The target was a bacterial ASCH domain-containing protein.

Target sequence: MNIIFKEEALSELYETGKTKDKKYKQICKNKRLVDGYIRAVGIIYDVECTDELKNFSFLHYEKLRHQQKEPLSSVRLVNGLVERLLFKETQDGIEVELIEIDSTHYGNKK

Starting antibody Fv, numbered sequentially along each chain: VH: QVQLVQSGAEVKKPGASVKVSCKASGYTFTLYHIHWVRQAPGQGLEWMGYINPYYGFTKYAQNFQDRVTMTRDTSISTAYMELSRLRSDDTAVYYCARGIGGFPYIALGYWGQGTTVTVSS VL: DIVMSQSPSSLSASVGDRVTITCKSSQSIYSEQHKKNALAWYQQKPGKSPKLLIYWADKLESGVPDRFSGSGSGTDFTLTISSLQPEDFATYYCQQYSSRLTFGQGTKLEIK

Folding the sequences together gives this model.
């Protein structure tokens, strides 16, 4: 599936496991979160559309409808941790824009 | 140091199957896709497909879709490629390769030593 | 899928020569996601595995001598060896990774 990174930091984190962006400093110190992010993005690349994410129960794929004009979706990075990858679905769920890693469990919607 | 070590050469008859192994070391096996690429004698490189070792997802090149099976065993960091209903034109060197990053479609920075498969009657 | 065409199919040159090899894709291989062209160059010697030289069209892989360079955009790409060394006589392949993976047919570089 096609992926757009809203921020360079998200692309850097996927490609290298690191980023200089202070927003993700604590995530970069947590190898489980970094590994979980890389795995989640890898699965999003592999599937044909976002509906297939439902087949991965450990991702806890959710659509955050009715909470804003542009709906967001999320997946869990690590079982037992609160951090989630937030993304927009475009082109009827065959393209994804990765927005951010949210550490507040949807507390800061954008 | 990333290493990919493949199983030894094989000689097969037409109609048989072959299963090539690729043991990975020096990195977290489940974070990178493993690609399979073959090269017939005197010919170029032909991509066969990939596996995501984390959950076993595969994508195959159209020419191999009905004959190839890619699997892995994460407990021993090993990927497998099985090609069935072998023909004489399947005689080639078979490579496993890992990308330079975690993207499925990416440059292949790490290669196994190759496994020669000879199909003869 | 995307067809990769290399030119020439073979080339004879002497040590110290400047060599160029071209690669053309059947459609654009520019990645909007990465803002780069999804092209790699490989060197392969007889009996050996391919060795990555260049990725993202112009990025030199670690440990590759700086006499190798890549250029181009869209559909037209070039590998340049600025001063040939004895160890550079090999077959060279381009490869796109924009949509699946496809390789050029190869360019054999021989001693003149």
């Amino acid at each position: 599936m096609n992926i757009i990174f809203k921020e360079e930091a998200l692309s850097e984190l996927y490609e290298t496991g690191k980023t200089k962006d202070k927003k993700y400093k604590q995530i970069c110190k947590n190898k489980r979160l970094v590994d979980g992010y890389i795995r989640a993005v890898g699965i999003i690349y592999d599937v044909e559309c976002t509906d297939e994410l439902k087949n991965f129960s450990f991702l806890h794929y959710e659509k955050l409808r009715h909470q804003q004009k542009e709906p967001l979706s999320s997946v869990r990075l690590v079982n037992g941790l609160v951090e989630r990858l937030l993304f927009k679905e475009t082109q009827d769920g065959i393209e994804v824009e990765l927005i951010e890693i949210d550490s507040t469990h949807y507390g800061n919607k954008k | 140091q990333v290493q990919l070590v493949q199983s030894g050469a094989e000689v097969k008859k037409p109609g048989a199957s072959v299963k090539v192994s690729c043991k990975a070391s020096g990195y977290t096996f489940t974070l990178y896709h493993i690609h399979w690429v073959r090269q017939a004698p005197g010919q170029g490189l032909e991509w066969m497909g990939y596996i995501n070792p984390y959950y076993g997802f595969t994508k195959y090149a159209q020419n191999f879709q009905d004959r190839v099976t890619m699997t892995r065993d994460t407990s021993i960091s090993t990927a497998y490629m099985e090609l069935s209903r072998l023909r004489s034109d399947d005689t080639a060197v078979y490579y496993c390769a890992r990308g330079i990053g975690g993207f499925p479609y990416i440059a292949l920075g790490y290669w196994g030593q190759g496994t020669t498969v000879t199909v003869s009657s | 899928d995307i067809v990769m065409s290399q030119s020439p199919s073979s080339l004879s040159a002497s040590v110290g020569d400047r060599v160029t090899i071209t690669c053309k894709s059947s459609q654009s291989i520019y990645s909007e996601q990465h803002k780069k062209n999804a092209l790699a160059w490989y060197q392969q010697k007889p009996g050996k595995s391919p060795k990555l030289l260049i990725y993202w069209a112009d990025k030199l892989e670690s440990g590759v001598p700086d006499r190798f360079s890549g250029s181009g955009s869209g559909t037209d790409f070039t590998l340049t060896i600025s001063s040939l060394q004895p160890e550079d006589f090999a077959t060279y392949y381009c490869q796109q990774y924009s949509s699946r993976l496809t390789f050029g047919q190869g360019t054999k570089l021989e001693i003149k």

All structures and outcomes here were predicted by a model, not measured in an experiment.

## Mutant 1

The heavy-chain Y54F and F57M mutant was assessed for target binding and was predicted to bind less strongly than the parent sequence. In CDR-H2, Y54 had rested against target R39, I43 and F58; without its hydroxyl, the ring kept R39 and F58 but lost I43. M57 lay against target D46 as F57 had. Reduced packing may explain the decline, and neither mutation was kept.

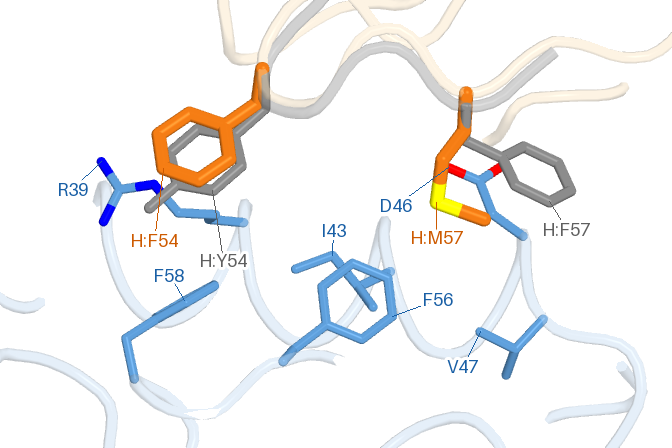
Heavy-chain Y54F and F57M, with old side chains in gray, new ones in orange, and target residues including R39, I43, D46 and F58 in blue. The close-ups each come from a single predicted structure, whose polar contacts are dashed; some don't hold up in repeat predictions, and the text doesn't count them.

## Mutant 2

In terms of predicted binding, heavy-chain Y55N and P104L made the antibody far inferior to the parent sequence. Y55 in CDR-H2 had covered target I43 and F56 and hydrogen-bonded to D46, while P104 in CDR-H3 had leaned on target Y45. The mutant could not be placed reliably and was dropped. Removing an aromatic ring and a loop-stiffening proline together may have unsettled both loops.

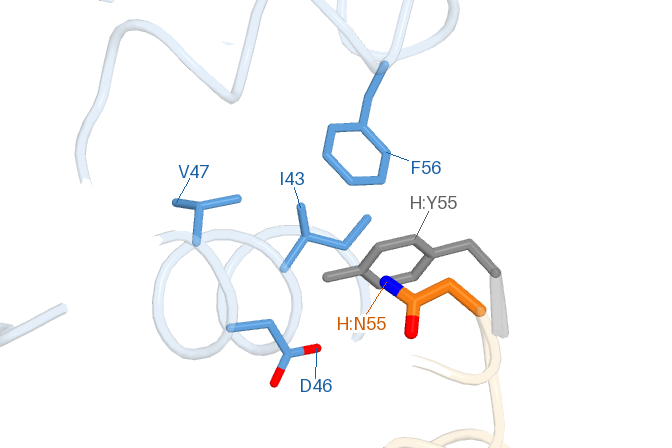
Heavy-chain Y55N beside target I43, D46, V47 and F56.

## Mutant 3

Heavy-chain T30N and P104E were checked in silico and looked like a large downgrade. T30 in CDR-H1 had only grazed target R39, so suspicion fell on exchanging the proline beside target Y45 for a flexible, charged residue. No trustworthy bound structure emerged to confirm this, and the parent sequence stayed.

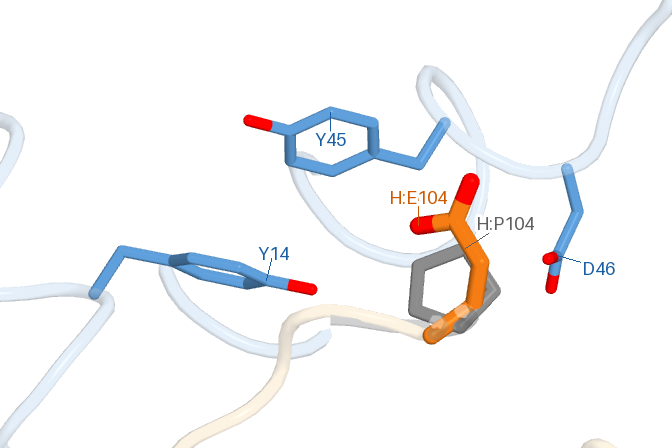
Heavy-chain P104E with target Y14, Y45 and D46.

## Mutant 4

With heavy-chain T30A and K59N, the antibody was predicted to bind less strongly than the parent sequence. A30 gave up the faint touch on target R39, and N59 in CDR-H2 lost the lysine's salt bridge to target E48. Neither new residue engaged the target consistently. The missing charge pair seemed the likelier cost, and both mutations were discarded.

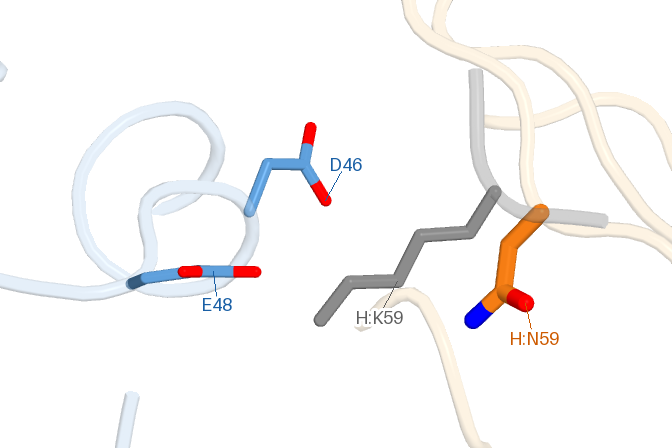
Heavy-chain K59N near target D46 and E48.

## Mutant 5

Heavy-chain Y54E and G102R made the antibody superior to the parent sequence in modelled binding. R102 in CDR-H3 preserved the glycine's backbone hydrogen bond to target Y14 and added packing against Y14 and I38. E54 merely brushed target R39, giving up the tyrosine's broader contact. Elsewhere, heavy-chain F103 lost its backbone hydrogen bond to target Y14, and light-chain Q33 its packing with target Y45. The long arginine side chain plausibly outweighed these losses, though it was not tested alone. Both mutations were carried forward.

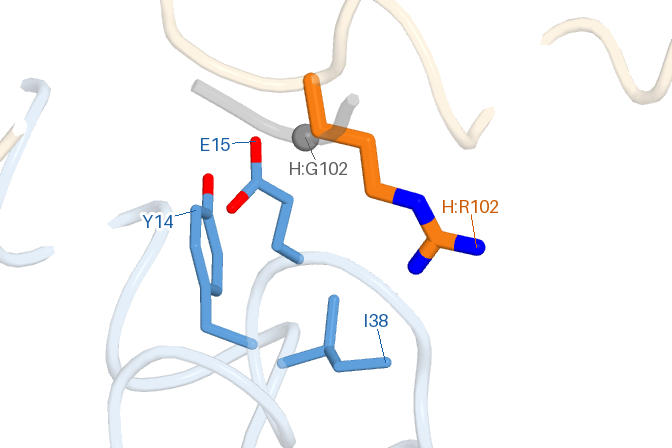
Heavy-chain G102R with target Y14, E15 and I38.

## Mutant 6

An in silico check of heavy-chain H33N and P104F indicated a severe downgrade. H33 in CDR-H1 had touched and hydrogen-bonded to target D46, next to the Y45 met by heavy-chain P104. The mutant's placement was too uncertain to read contacts from. A shorter residue at 33, a bulkier one at 104, or both could have spoiled the fit, and neither was retained.

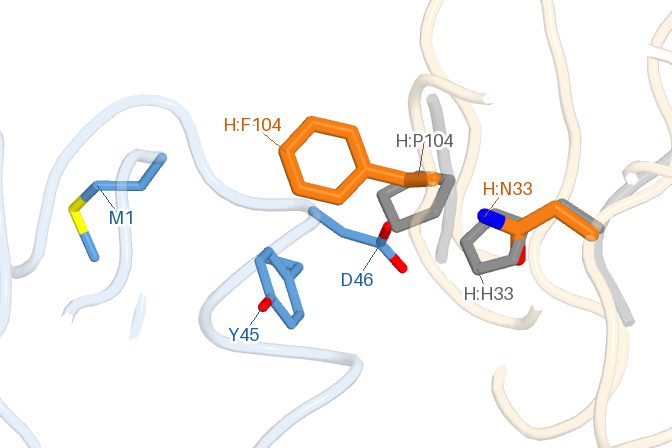
Heavy-chain H33N and P104F with target M1, Y45 and D46.

## Mutant 7

Binding was assessed for heavy-chain R102A and F103E, and was computed to be weaker than for the parent sequence. A102 still touched target Y14 and bonded to it through the backbone, but no longer reached I38. F103 had lain against target Y14, E15 and Y45. E103 kept both tyrosines and restored a backbone hydrogen bond to Y14, but brought its negative charge close to E15. Repulsion and lost packing may both have contributed, and the pair was rejected.

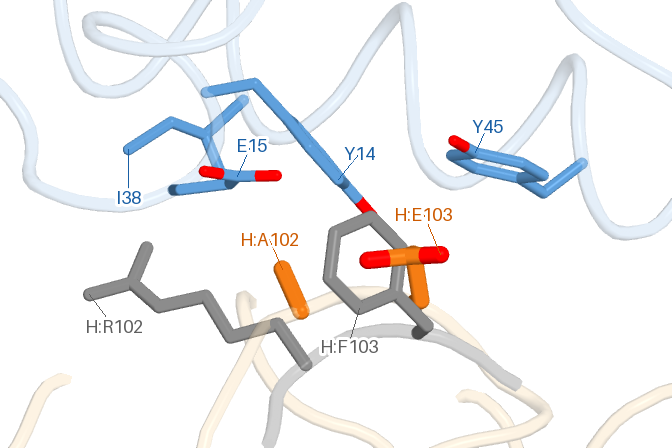
Heavy-chain R102A and F103E among target Y14, E15, I38 and Y45.

## Mutant 8

For predicted binding, heavy-chain Y55H and F57Y left the antibody on par with the parent sequence. In this parent, Y55 had hydrogen-bonded to target R39 and rested on R39 and I43; H55 instead met I43 and F56 and bonded to D46. Y57 kept the contact with target D46, reached V47, and added hydrogen bonds to E52 and the D46 backbone. The new polar contacts perhaps only repaid the cost of displacing water. The parent sequence was unchanged.

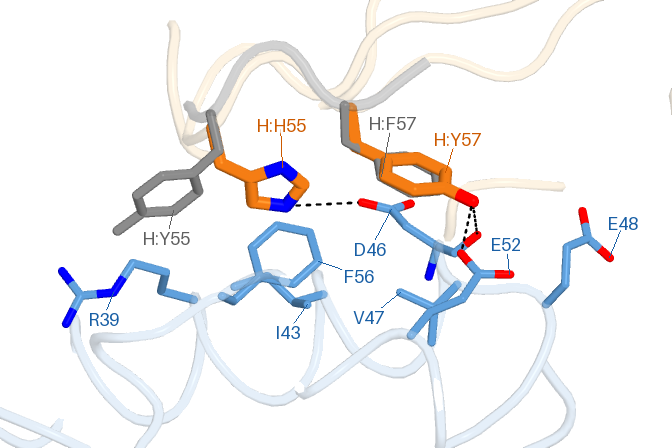
Heavy-chain Y55H and F57Y with target R39, I43, D46, V47, E52 and F56.

## Mutant 9

Heavy-chain N52K and P104F looked like a major downgrade in silico. N52 in CDR-H2 had hydrogen-bonded to target D46, and the mutant gave no dependable binding geometry. Lysine could in principle pair with that aspartate, but its effect could not be separated from losing the proline beside target Y45, a change shared with mutant 6. Both mutations were dropped.

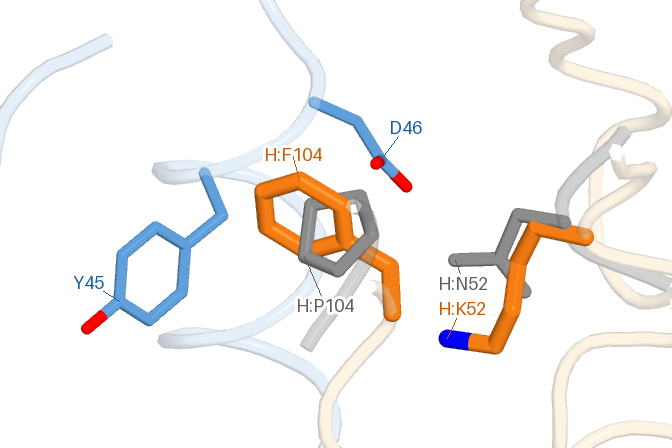
Heavy-chain N52K and P104F beside target Y45 and D46.

## Mutant 10

The light-chain S98Y and S99T mutant was predicted to bind about as strongly as the parent sequence. Neither CDR-L3 position made lasting contact with the target before or after mutation, which probably explained the indifference to larger side chains. The serines stayed.

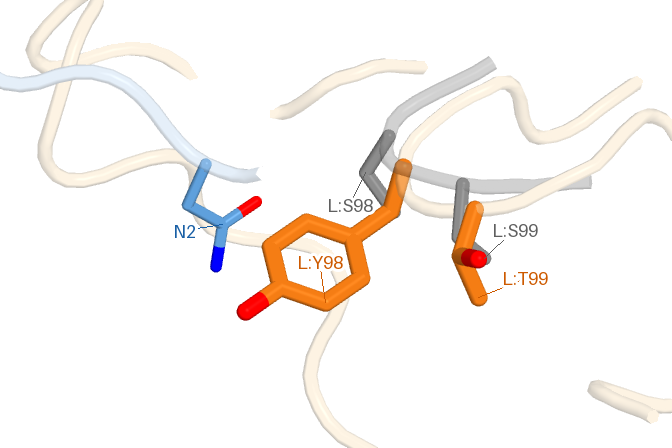
Light-chain S98Y and S99T with target N2.

## Mutant 11

Heavy-chain Y55F and F57S made the antibody inferior to the parent sequence in computed binding. F55 settled among target I43, F56 and F58 but lost the tyrosine's packing and hydrogen bond with R39. S57 replaced aromatic packing against target D46 with a hydrogen bond. The missing hydroxyl at 55 or the missing ring at 57 could have been responsible, and neither mutation advanced.

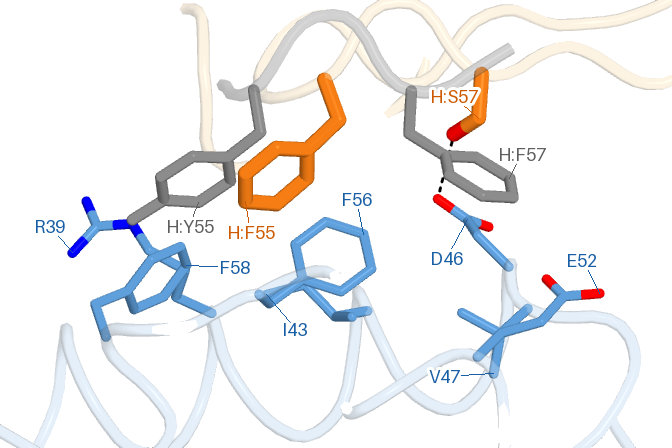
Heavy-chain Y55F and F57S with target R39, I43, D46, F56 and F58.

## Mutant 12

Heavy-chain Y55F and F57R were checked computationally and looked like a downgrade. F55 again left target R39 and lay against I43, F56 and F58. R57 maintained contact with target D46, extended to V47 and formed a salt bridge with E52. The decline shared with mutant 11 suggested that position 55 benefited from a hydrogen-bonding group, although both mutants also lacked the ring at 57. The parent sequence stood.

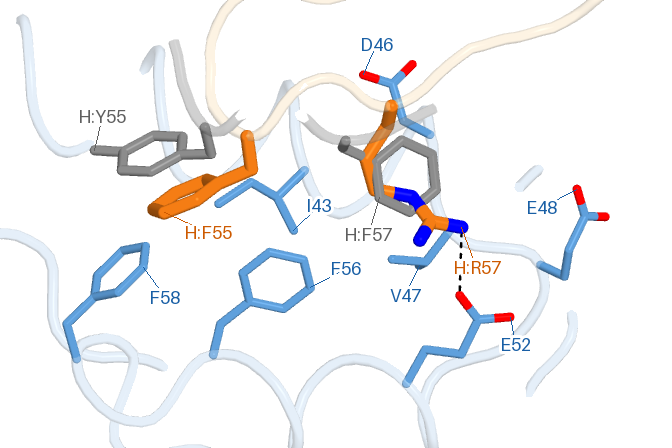
Heavy-chain Y55F and F57R with target I43, D46, V47, E52, F56 and F58.

## Mutant 13

The mutant combining heavy-chain H33R and light-chain E32K was predicted to bind far more strongly than the parent sequence. Where histidine had hydrogen-bonded to target D46, the longer, positively charged arginine formed a salt bridge and also bonded to the target G42 backbone. Light-chain position 32 had no persistent contact with either side chain. Light-chain Q33 regained packing with target Y45, while heavy-chain R102 lost target I38. The contacts pointed toward H33R, but the light-chain charge reversal may also have helped at longer range. Both entered the parent sequence.

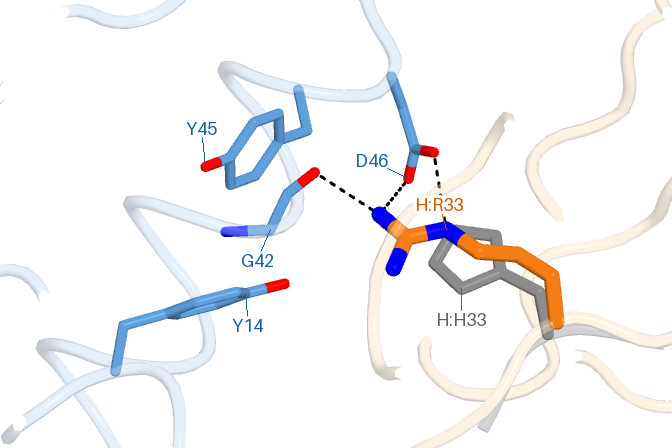
Heavy-chain H33R with target Y14, G42, Y45 and D46.

## Mutant 14

In terms of expected binding, heavy-chain E54D and F103N made the antibody superior to the parent sequence. The shorter D54 formed a salt bridge with target R39, which glutamate had only skimmed. N103 gave up the phenylalanine's packing with target Y14 and E15, but stayed against Y45 and hydrogen-bonded to it. Heavy-chain R33 gained a hydrogen bond to target Y14, and heavy-chain R102 gained hydrogen bonding to target E15, although light-chain Q33 slipped off target Y45. A better-matched polar network seemed a reasonable explanation, and both mutations were kept.

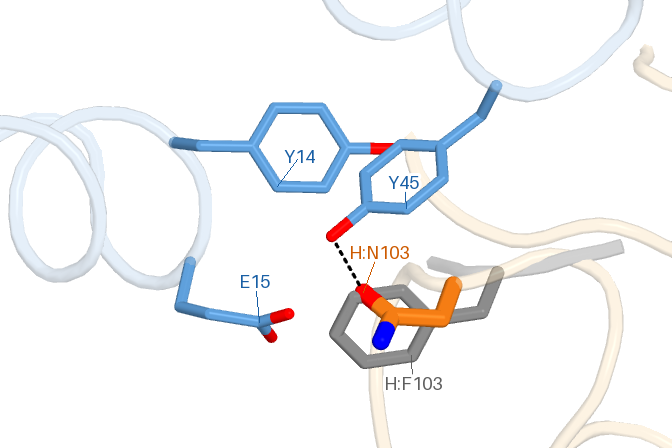
Heavy-chain F103N beside target Y14, E15 and Y45.

## Mutant 15

Checked in silico, heavy-chain D54W and P104L looked like a downgrade. W54 lay against target R39 without the salt bridge. L104 still met target Y45, so losing the proline did not always prevent a defined complex. However, heavy-chain N103 lost its hydrogen bond to target Y45, and heavy-chain R102 lost packing and a backbone hydrogen bond with target E15. New packing of heavy-chain Y55 and R102 against target D46 and I38, respectively, apparently did not compensate. The mutant was set aside.

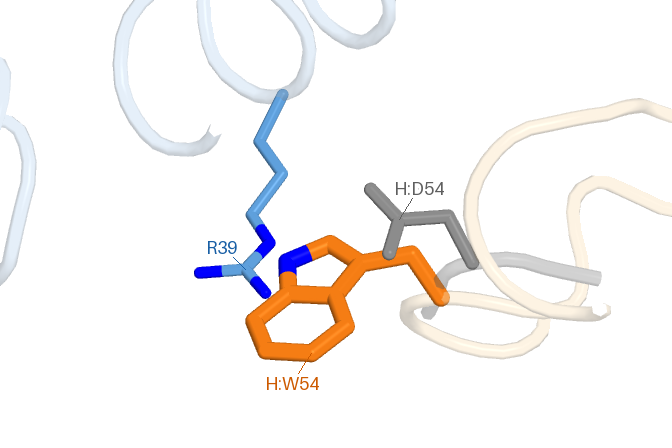
Heavy-chain D54W next to target R39.

## Mutant 16

With heavy-chain R33H and D54Y, both returns to starting residues, binding was predicted to be far weaker than for the parent sequence. H33 touched and hydrogen-bonded to target D46, but lacked the arginine's salt bridge and its bonds to Y14 and the G42 backbone. Y54 offered target R39 packing and a hydrogen bond in place of a charge pair. Heavy-chain R102 regained target I38, while light-chain K32 lost a salt bridge it had by then formed with target E95. The lost ionic contacts likely drove the fall, and neither reversion was kept.

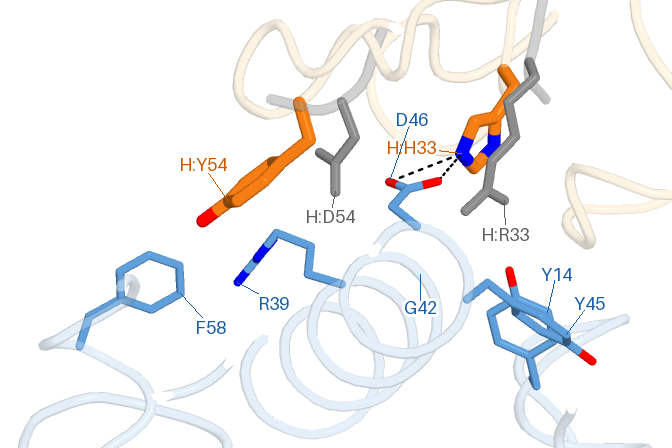
Heavy-chain R33H and D54Y with target Y14, R39, G42 and D46.

## Final sequence

Mutant 14 was the best design overall, with a confidently modelled interface and predicted binding far better than at the start. It carried heavy-chain H33R, Y54D, G102R and F103N, plus light-chain E32K.

Final Fv: VH: QVQLVQSGAEVKKPGASVKVSCKASGYTFTLYRIHWVRQAPGQGLEWMGYINPDYGFTKYAQNFQDRVTMTRDTSISTAYMELSRLRSDDTAVYYCARGIGRNPYIALGYWGQGTTVTVSS VL: DIVMSQSPSSLSASVGDRVTITCKSSQSIYSKQHKKNALAWYQQKPGKSPKLLIYWADKLESGVPDRFSGSGSGTDFTLTISSLQPEDFATYYCQQYSSRLTFGQGTKLEIK

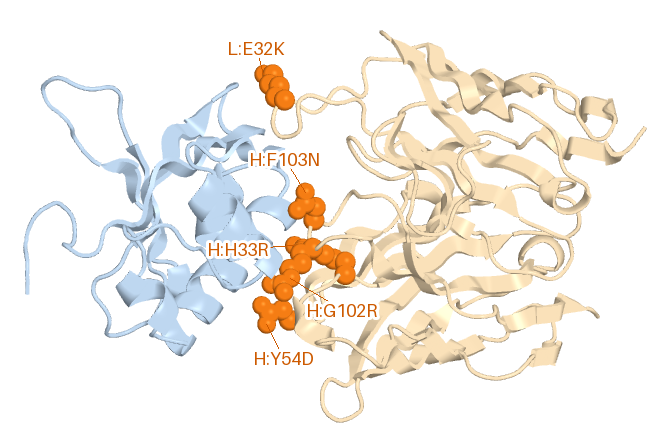
The final complex, with the target in pale blue, the antibody in pale orange and side chains that differ from the start as orange spheres.

## What the predictions favored

The predictions favored surrounding target D46 with complementary partners: arginine at heavy-chain 33, hydrogen-bond donors at heavy-chain Y50, N52 and Y55, and an aromatic ring at heavy-chain 57. Opposite charges framed this center. Heavy-chain D54 paired with target R39, heavy-chain K59 and light-chain R100 with target E48, and light-chain K32 with target E95. In the heavy-chain CDR-H3, the preferred arrangement was a long arginine at 102 along target Y14 and E15, followed by a neutral, polar asparagine at 103 and proline at 104 against target Y45.

On the heavy chain, the predictions argued against replacing P104, since every mutant that did so fared worse, usually by a wide margin. They also disfavored an acid at 103 near target E15, phenylalanine at 55 combined with a nonaromatic residue at 57, and giving up the salt bridges at 33, 54 or 59. Because all mutations came in pairs, these preferences for individual positions remained inferences.